The target is a TIGR00725 family protein.

Target sequence: MGFSEVPLMRKQIAVIGGGVCSPEVAAQAEAIGLALAKRGVVVVCGGLGGVMEAVSRGAKHAGGMVVGILPEATFAGGNPWLDVVIPTGLGHARNVLVVASGCSVIALPGEHGTAAEIHLARVLGRPVVALGAWRDIPGVYYVEDAPSAVEVSCRLCGWED

Starting minibinder sequence: QKNDYKSLEDLAKEFLEAMYAEDPDEKADDRQFEFVLELAKQIGPEKMKEVIKDLKEMAKKSQ

The two are predicted to dock like this:
């Protein structure tokens, strides 16, 4: 049976970025969510606003599955597009779960929390694909548009069909 | 050979301090500490130190 590599590589990608973002960044996040969903990829995010909400919205527009991993121990604060809401109560430490849940990570513009997630992803062996920021972080795969972000993140996971 | 060391517990505390650097009125609770301590055990002290260093440098730049 050829499942030993495939079952360990869940078809999930973490998408990270600011809890507040510009309309341009939101449009990029929404396009990423849509494209991931069309490829059958589950979107994992921090479940809140900004990039997290935009990518969730995009995935739902394509009928995809969205998992939100929230910092509080309640459902409060989760954006309306989440299918699965995980209220962790881990505060900022929940960022570890977000990036660990992705085979790869797509990073959009954000602040301290997003930068922390990028560094955590790299330490956990999750490749990071960045769009719109983060060019100066060593080892990040920087791309120029949303289609490339999806293409590269899926290719790094071996999902090129 | 190490010239100094930090326990995994000290690293877990330092990691959480760095994660909360921009939220000074908030503190991690015991559950968050135990979770981060388990992370530190799994990835090891050197990777924990690397992440902590990066988080601290990032916080200084955002000031």
């Amino acid at each position: 049976m050829g499942f030993s590599e495939v079952p360990l590589m869940r078809k999930q990608i973490a998408v990270i970025g600011g809890g507040v973002c510009s309309p341009e960044v939101a449009a990029q996040a929404e396009a990423i969510g849509l494209a991931l969903a069309k490829r059958g990829v589950v979107v994992v995010c921090g479940g809140l606003g900004g990039v997290m909400e935009a990518v969730s919205r995009g995935a739902k527009h394509a009928g995809g599955m969205v998992v939100g991993i929230l910092p509080e121990a309640t459902f409060a604060g989760g954006n309306p597009w989440l299918d699965v809401v995980i209220p962790t109560g881990l505060g900022h430490a929940r960022n570890v779960l977000v990036v660990a849940s992705g085979c790869s990570v797509i990073a959009l513009p954000g602040e301290h929390g997003t930068a922390a997630e990028i560094h955590l992803a790299r330490v956990l062996g999750r490749p990071v694909v960045a769009l719109g920021a983060w060019r100066d972080i060593p080892g990040v795969y920087y791309v120029e548009d949303a289609p490339s972000a999806v293409e590269v993140s899926c290719r790094l996971c071996g999902w090129e069909d | 050979q190490k010239n100094d060391y930090k326990s995994l517990e000290d690293l877990a505390k330092e990691f959480l301090e760095a994660m909360y650097a921009e939220d000074p009125d908030e503190k991690a609770d015991d559950r968050q500490f135990e979770f981060v301590l388990e992370l530190a055990k799994q990835i090891g002290p050197e990777k924990m130190k690397e992440v902590i260093k990066d988080l601290k440098e990032m916080a200084k730049k955002s000031q």

Nothing here is measured: every structure and every effect on binding is a model's prediction.

Trial 1. How does p.Leu55Tyr affect the binder's predicted affinity for the target?

Result: No discernible effect. Leu55, in the binder's third helix, rests against target Ala116, and tyrosine also reaches target His112. Binder Met19 trades target Asn95 and Ala116 for Ala93, while binder Ala18 loses its backbone hydrogen bond to His112. Gains and losses may cancel, and the starting design remains the parent.

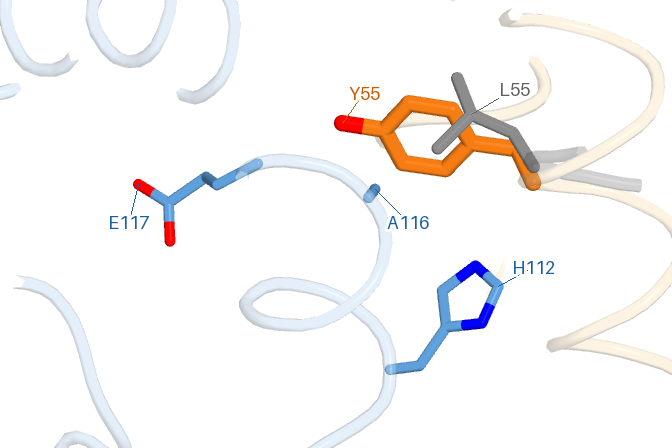
The p.Leu55Tyr substitution beside target His112, Ala116 and Glu117, with the old side chain gray, the new one orange and target residues blue. Throughout, dashed lines are the polar contacts of just the one model drawn; the text goes by what most predictions agree on, which may be fewer bonds.

Trial 2. What do p.Met19Gln and p.Lys47Phe together do to binding?

Result: They greatly weaken predicted binding. In the parent, first-helix Met19 touches target His92, Asn95 and Ala116, and third-helix Lys47 meets target Val123. The variant cannot be placed reliably on the target. Burying a polar glutamine may be costly, but either substitution could be responsible, and both are dropped.

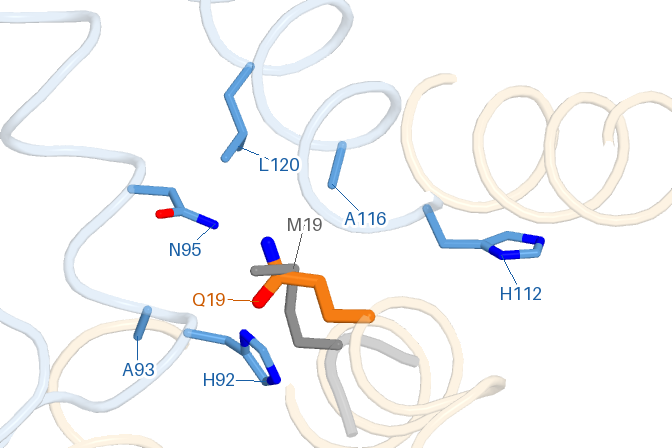
The p.Met19Gln substitution near target His92, Asn95 and Ala116.

Trial 3. Is binding gained or reduced with p.Asp23Tyr and p.Met58Ile?

Result: Gained, the model predicts. In the binder's loop, Tyr23 lies against target His92 where aspartate made a hydrogen bond, and binder Glu26 now bonds to that histidine. In the third helix, Met58 touches only target Ala115, whereas isoleucine also covers His112 and Ala116. Better packing at either site may outweigh the loss of Ala18's hydrogen bond and some of Met19's contacts on the binder. Both substitutions enter the parent.

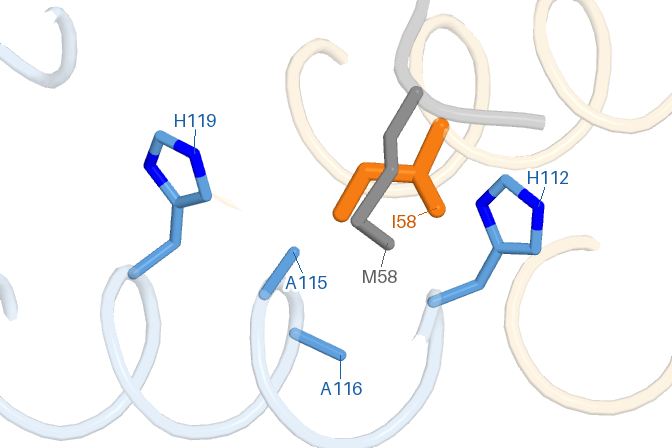
The p.Met58Ile substitution with target His112, Ala115, Ala116 and His119.

Trial 4. Say we engineer p.Phe35Trp and p.Val36Ile into the binder. Gain, loss, or no real change in binding?

Result: A large predicted loss. Phe35, in the binder's second helix, spans target Leu90, Ala93, Val96 and Leu97. Tryptophan keeps only the leucines, suggesting that its larger ring fits this hydrophobic patch poorly. Next door, Ile36 makes fuller contact with Ala93 than valine does. The pair is set aside.

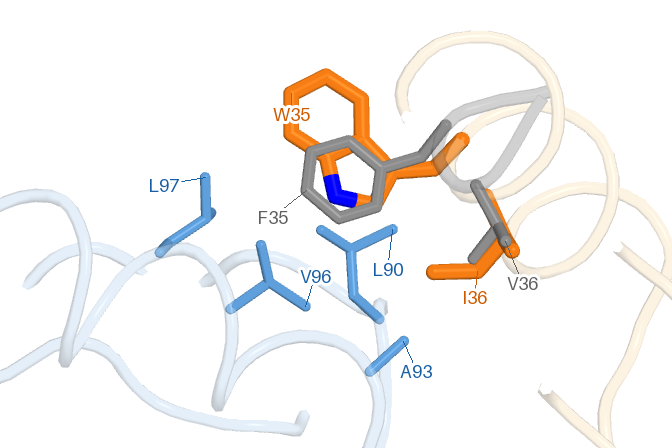
The p.Phe35Trp and p.Val36Ile substitutions facing target Leu90, Ala93, Val96 and Leu97.

Trial 5. How do p.Leu16Tyr and p.Glu50Leu affect affinity?

Result: Predicted affinity decreases sharply. The parent's first-helix Leu16 just grazes target Ala93, and its third-helix Glu50 leans on target Val123. No dependable binding arrangement emerges for the variant. Tyrosine might crowd the binder's interior, but the contacts cannot settle the cause. Neither change is kept.

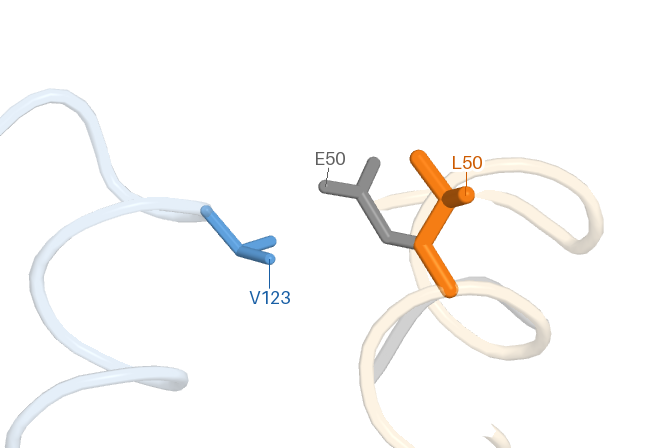
The p.Glu50Leu substitution beside target Val123.

Trial 6. What does p.Val36Ile do to binding on its own?

Result: It strengthens predicted binding. Valine only brushes target Ala93, while isoleucine, one carbon larger, settles against it, probably filling a small gap. Binder Gln32 also gains contact with Ala93. This points to Trp35, alone or crowded by Ile36, as the problem in trial 4. Ile36 joins the parent.

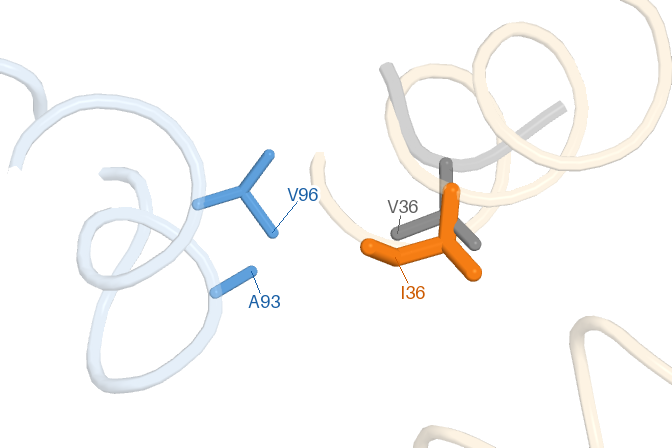
The p.Val36Ile substitution with target Ala93 and Val96.

Trial 7. Is binding gained or reduced with p.Glu22Asp?

Result: Greatly reduced, in the prediction. Glu22, in the binder's first helix, lies against target His112. The shorter aspartate hydrogen-bonds to that histidine and its backbone, but also sits close to negatively charged target Glu111. Amid other shifts, binder Val51 leaves target Leu120 and binder Ile58 leaves His112. Repulsion and lost packing probably outweigh the new bonds, so Glu22 stays.

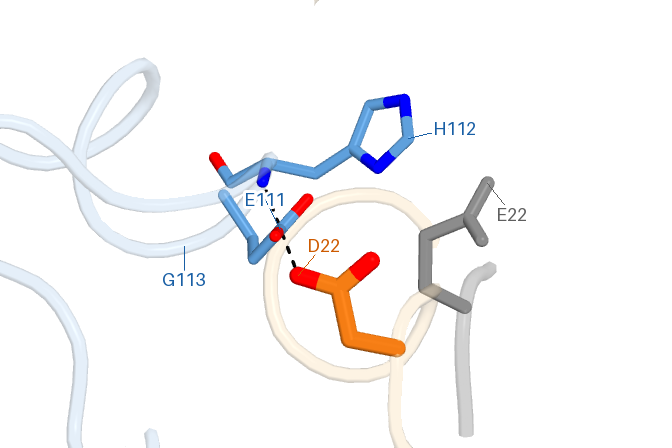
The p.Glu22Asp substitution near target Glu111, His112 and Gly113.

Trial 8. Say we engineer p.Ser62Ala into the binder. Gain, loss, or no real change?

Result: No real change is predicted. Near the binder's C terminus, serine and alanine both merely skim target His112, so the hydroxyl seems dispensable. Binder Phe35, Leu39 and Gln42 pick up contacts with target Phe3, with no evident benefit. The parent stands.

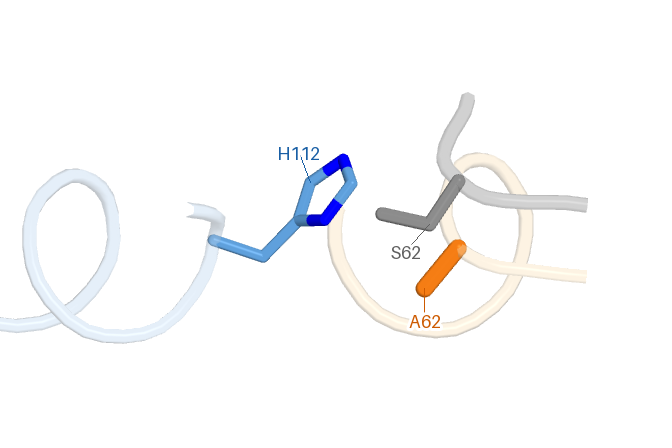
The p.Ser62Ala substitution beside target His112.

Trial 9. How do p.Glu26Met and p.Ile58Val affect affinity?

Result: Computed affinity falls steeply. Methionine in the binder's loop touches target His92 but gives up glutamate's hydrogen bond to it. Binder Ile58 covers target His112, Ala115, Ala116 and His119, whereas the smaller valine reaches only Ala115. Either loss could explain the outcome, and both substitutions are discarded.

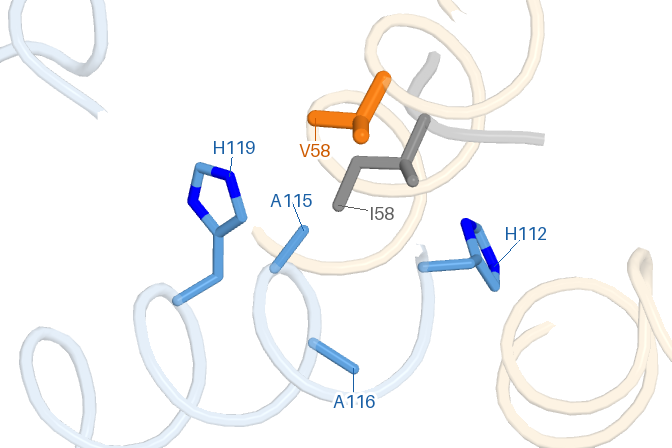
The p.Ile58Val substitution with target His112, Ala115, Ala116 and His119.

Trial 10. What do p.Gln32Glu and p.Val51Leu do to binding?

Result: Nothing notable; predicted binding holds steady. In the binder's second helix, glutamate has glutamine's shape and keeps its contacts with target Leu90 and Ala93. In the third, leucine meets target His119, Leu120 and Val123 just as valine does. Contacts with target Phe3 appear again, without evident advantage. The parent is unchanged.

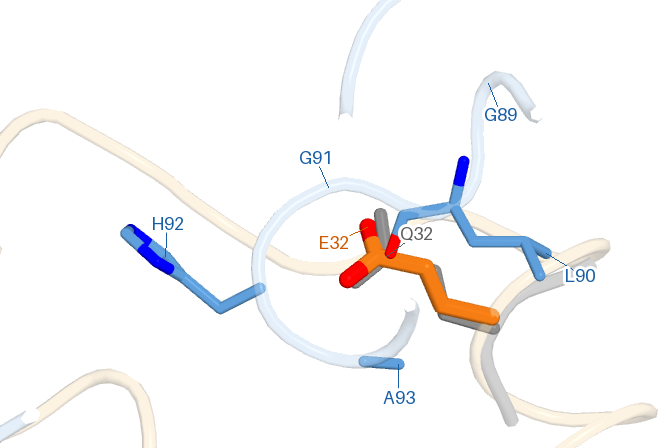
The p.Gln32Glu substitution beside the target stretch from Gly89 to Ala93.

Trial 11. Is binding gained or reduced with p.Leu16Ala?

Result: Sharply reduced, according to the model. Binder Leu16 has only a glancing contact with target Ala93, and alanine has no lasting one, but the effects spread. Binder Tyr20 loses its hydrogen bond to the backbone of target His92, and binder Gln32 and Val51 slip off target Ala93 and Leu120, respectively. Despite new backbone bonds elsewhere, binder Glu22 ends up near the like charge of target Glu111. Leucine may brace the binder's helices from within, and it is retained.

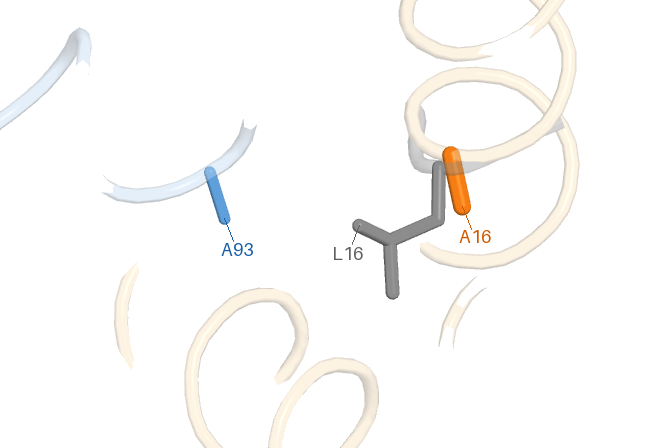
The p.Leu16Ala substitution near target Ala93.

Trial 12. Say we engineer p.Phe15Leu and p.Gln32Asp into the binder. Gain, loss, or no real change?

Result: A heavy predicted loss. In the parent, first-helix Phe15 rests on target Leu120, and Gln32 on target Leu90 and Ala93. The model finds no convincing placement for the variant. Both replacements are smaller and might leave gaps, though their effects cannot be separated. Neither is carried forward.

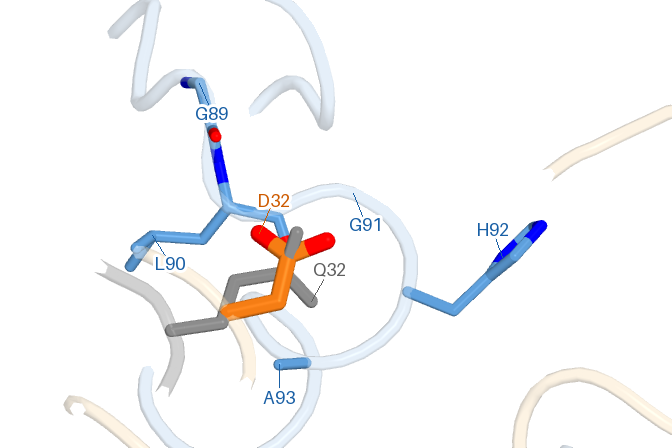
The p.Gln32Asp substitution near target Leu90 and Ala93.

Trial 13. How does p.Ile58Pro affect affinity?

Result: Predicted affinity decreases greatly. Proline keeps none of isoleucine's hold on target His112, Ala115, Ala116 and His119, and binder Gln32 loses target Ala93. Lacking a backbone NH, proline probably also distorts the binder's third helix. Ile58 stays.

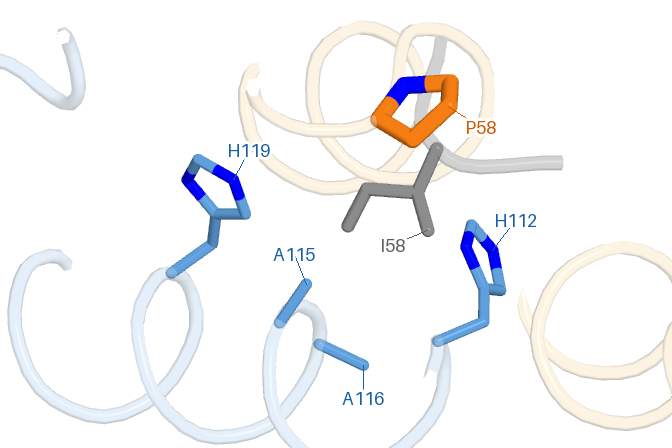
The p.Ile58Pro substitution with target His112, Ala115, Ala116 and His119.

Trial 14. What do p.Ala18His and p.Gln32Val do to binding?

Result: They severely weaken predicted binding. The parent's first-helix Ala18 has no persistent target contact, while its Gln32 meets target Leu90 and Ala93. The variant's position on the target is too uncertain to interpret. Histidine may be too bulky, or valine too short and ill suited to a helix. Both are dropped.

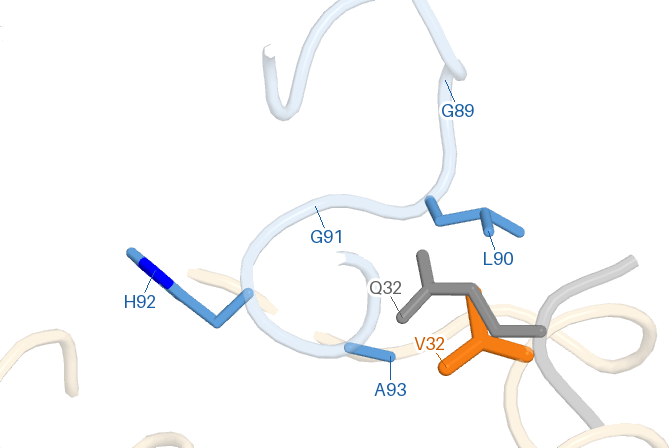
The p.Gln32Val substitution near target Leu90 and Ala93.

Trial 15. Is binding gained or reduced with p.Tyr20Asn and p.Asp54Glu?

Result: Much reduced, the model predicts. Tyr20, in the binder's first helix, lies against target His92 and hydrogen-bonds to its backbone, while asparagine scarcely reaches it. In the third helix, glutamate still touches target His119 but lacks aspartate's hydrogen bond. Binder Gln32 also loses target Ala93. A looser grip on either histidine could be the cause, so the parent stands.

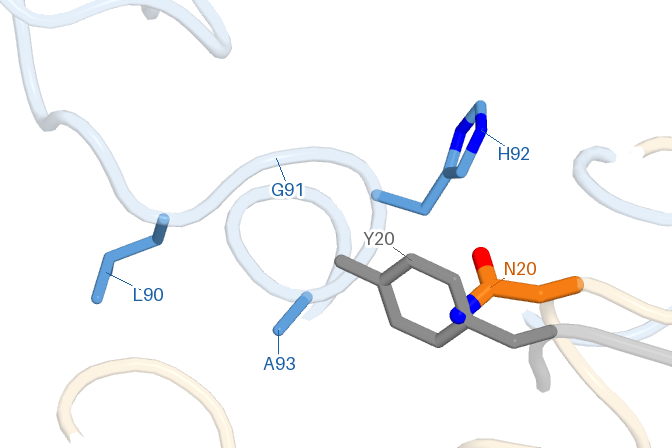
The p.Tyr20Asn substitution with target Leu90, Gly91, His92 and Ala93.

Trial 16. Say we engineer p.Met19Leu and p.Glu22Leu into the binder. Gain, loss, or no real change?

Result: A predicted gain. Binder position 19 still meets target His92, and position 22 still meets target His112, so the contacts alone do not explain it. Leucine favors helices and can cover a histidine ring, and at position 22 it removes a negative charge in the neighborhood of target Glu111. Neither substitution can be credited separately, and both enter the parent.

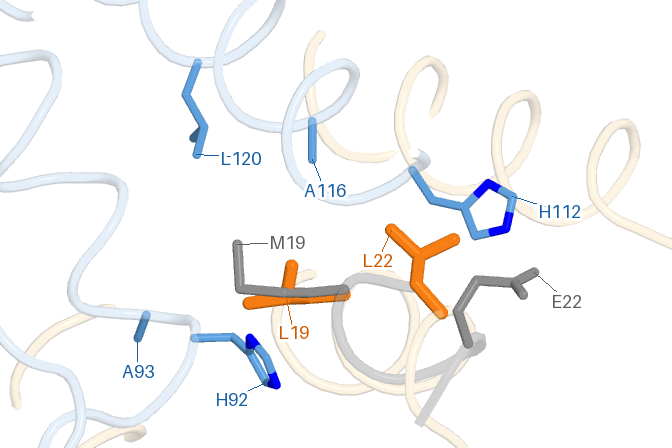
The p.Met19Leu and p.Glu22Leu substitutions near target His92 and His112.

Trial 17. How do p.Phe15Tyr and p.Ala21Leu affect affinity?

Result: No discernible effect is predicted. Binder Phe15 sits against target Leu120, whereas tyrosine only grazes it and Val96. Binder position 21 makes no sustained target contact with either side chain. Binder Val51 loses target His119 and Val123, perhaps offset by new second-helix contacts with target Gly2 and Phe3. The parent is kept.

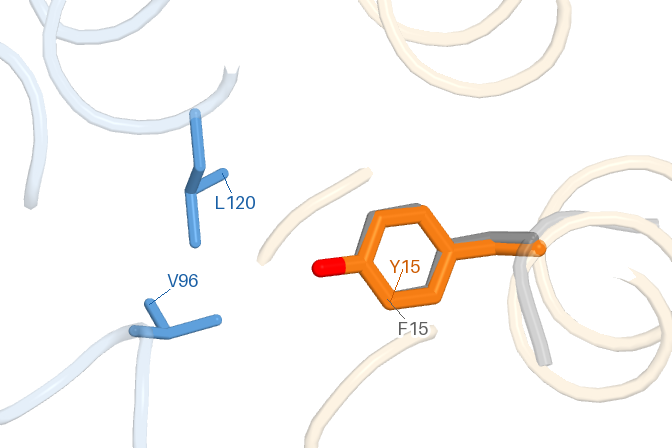
The p.Phe15Tyr substitution beside target Val96 and Leu120.

The best design comes from trial 16 and carries p.Met19Leu, p.Glu22Leu, p.Asp23Tyr, p.Val36Ile and p.Met58Ile. It is predicted to bind far better than the starting design, with a confidently modelled interface.

Final sequence: QKNDYKSLEDLAKEFLEALYALYPDEKADDRQFEFILELAKQIGPEKMKEVIKDLKEIAKKSQ

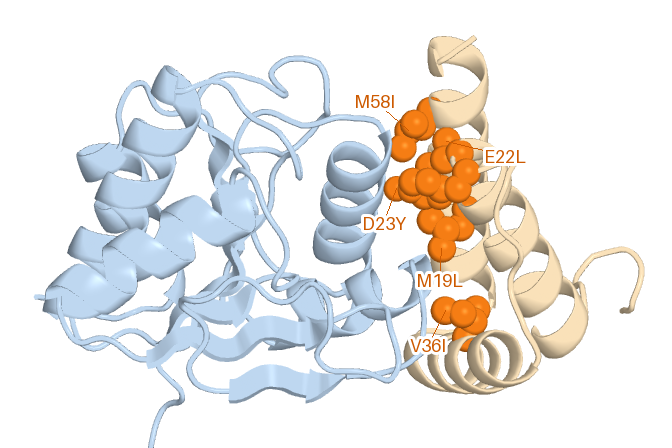
The final complex, with the target pale blue, the binder pale orange and side chains that differ from the start shown as orange spheres.

For this target, the predictions favor closely fitted hydrophobic side chains across two helical patches. Against target Leu90, Ala93, Val96 and Leu97, they favor binder Phe35 and Ile36, flanked by Leu39 and a glutamine-sized residue at 32. Along the target stretch from His112 to Val123, they favor binder Ile58 and Leu22, supported by Phe15, Leu55 and a branched nonpolar residue at 51. The target's histidines also take polar partners: His92 is surrounded by binder Leu19, Tyr20 and Tyr23, with hydrogen bonds from Tyr20 and Glu26, while His119 bonds to binder Asp54. Several of these preferences rest on paired substitutions or on contacts alone.

The predictions argue against aspartate at binder position 22 near target Glu111, proline at 58, shrinking Leu16 and, probably, tryptophan at 35. Added contacts with the target's N terminus bring no evident predicted gain.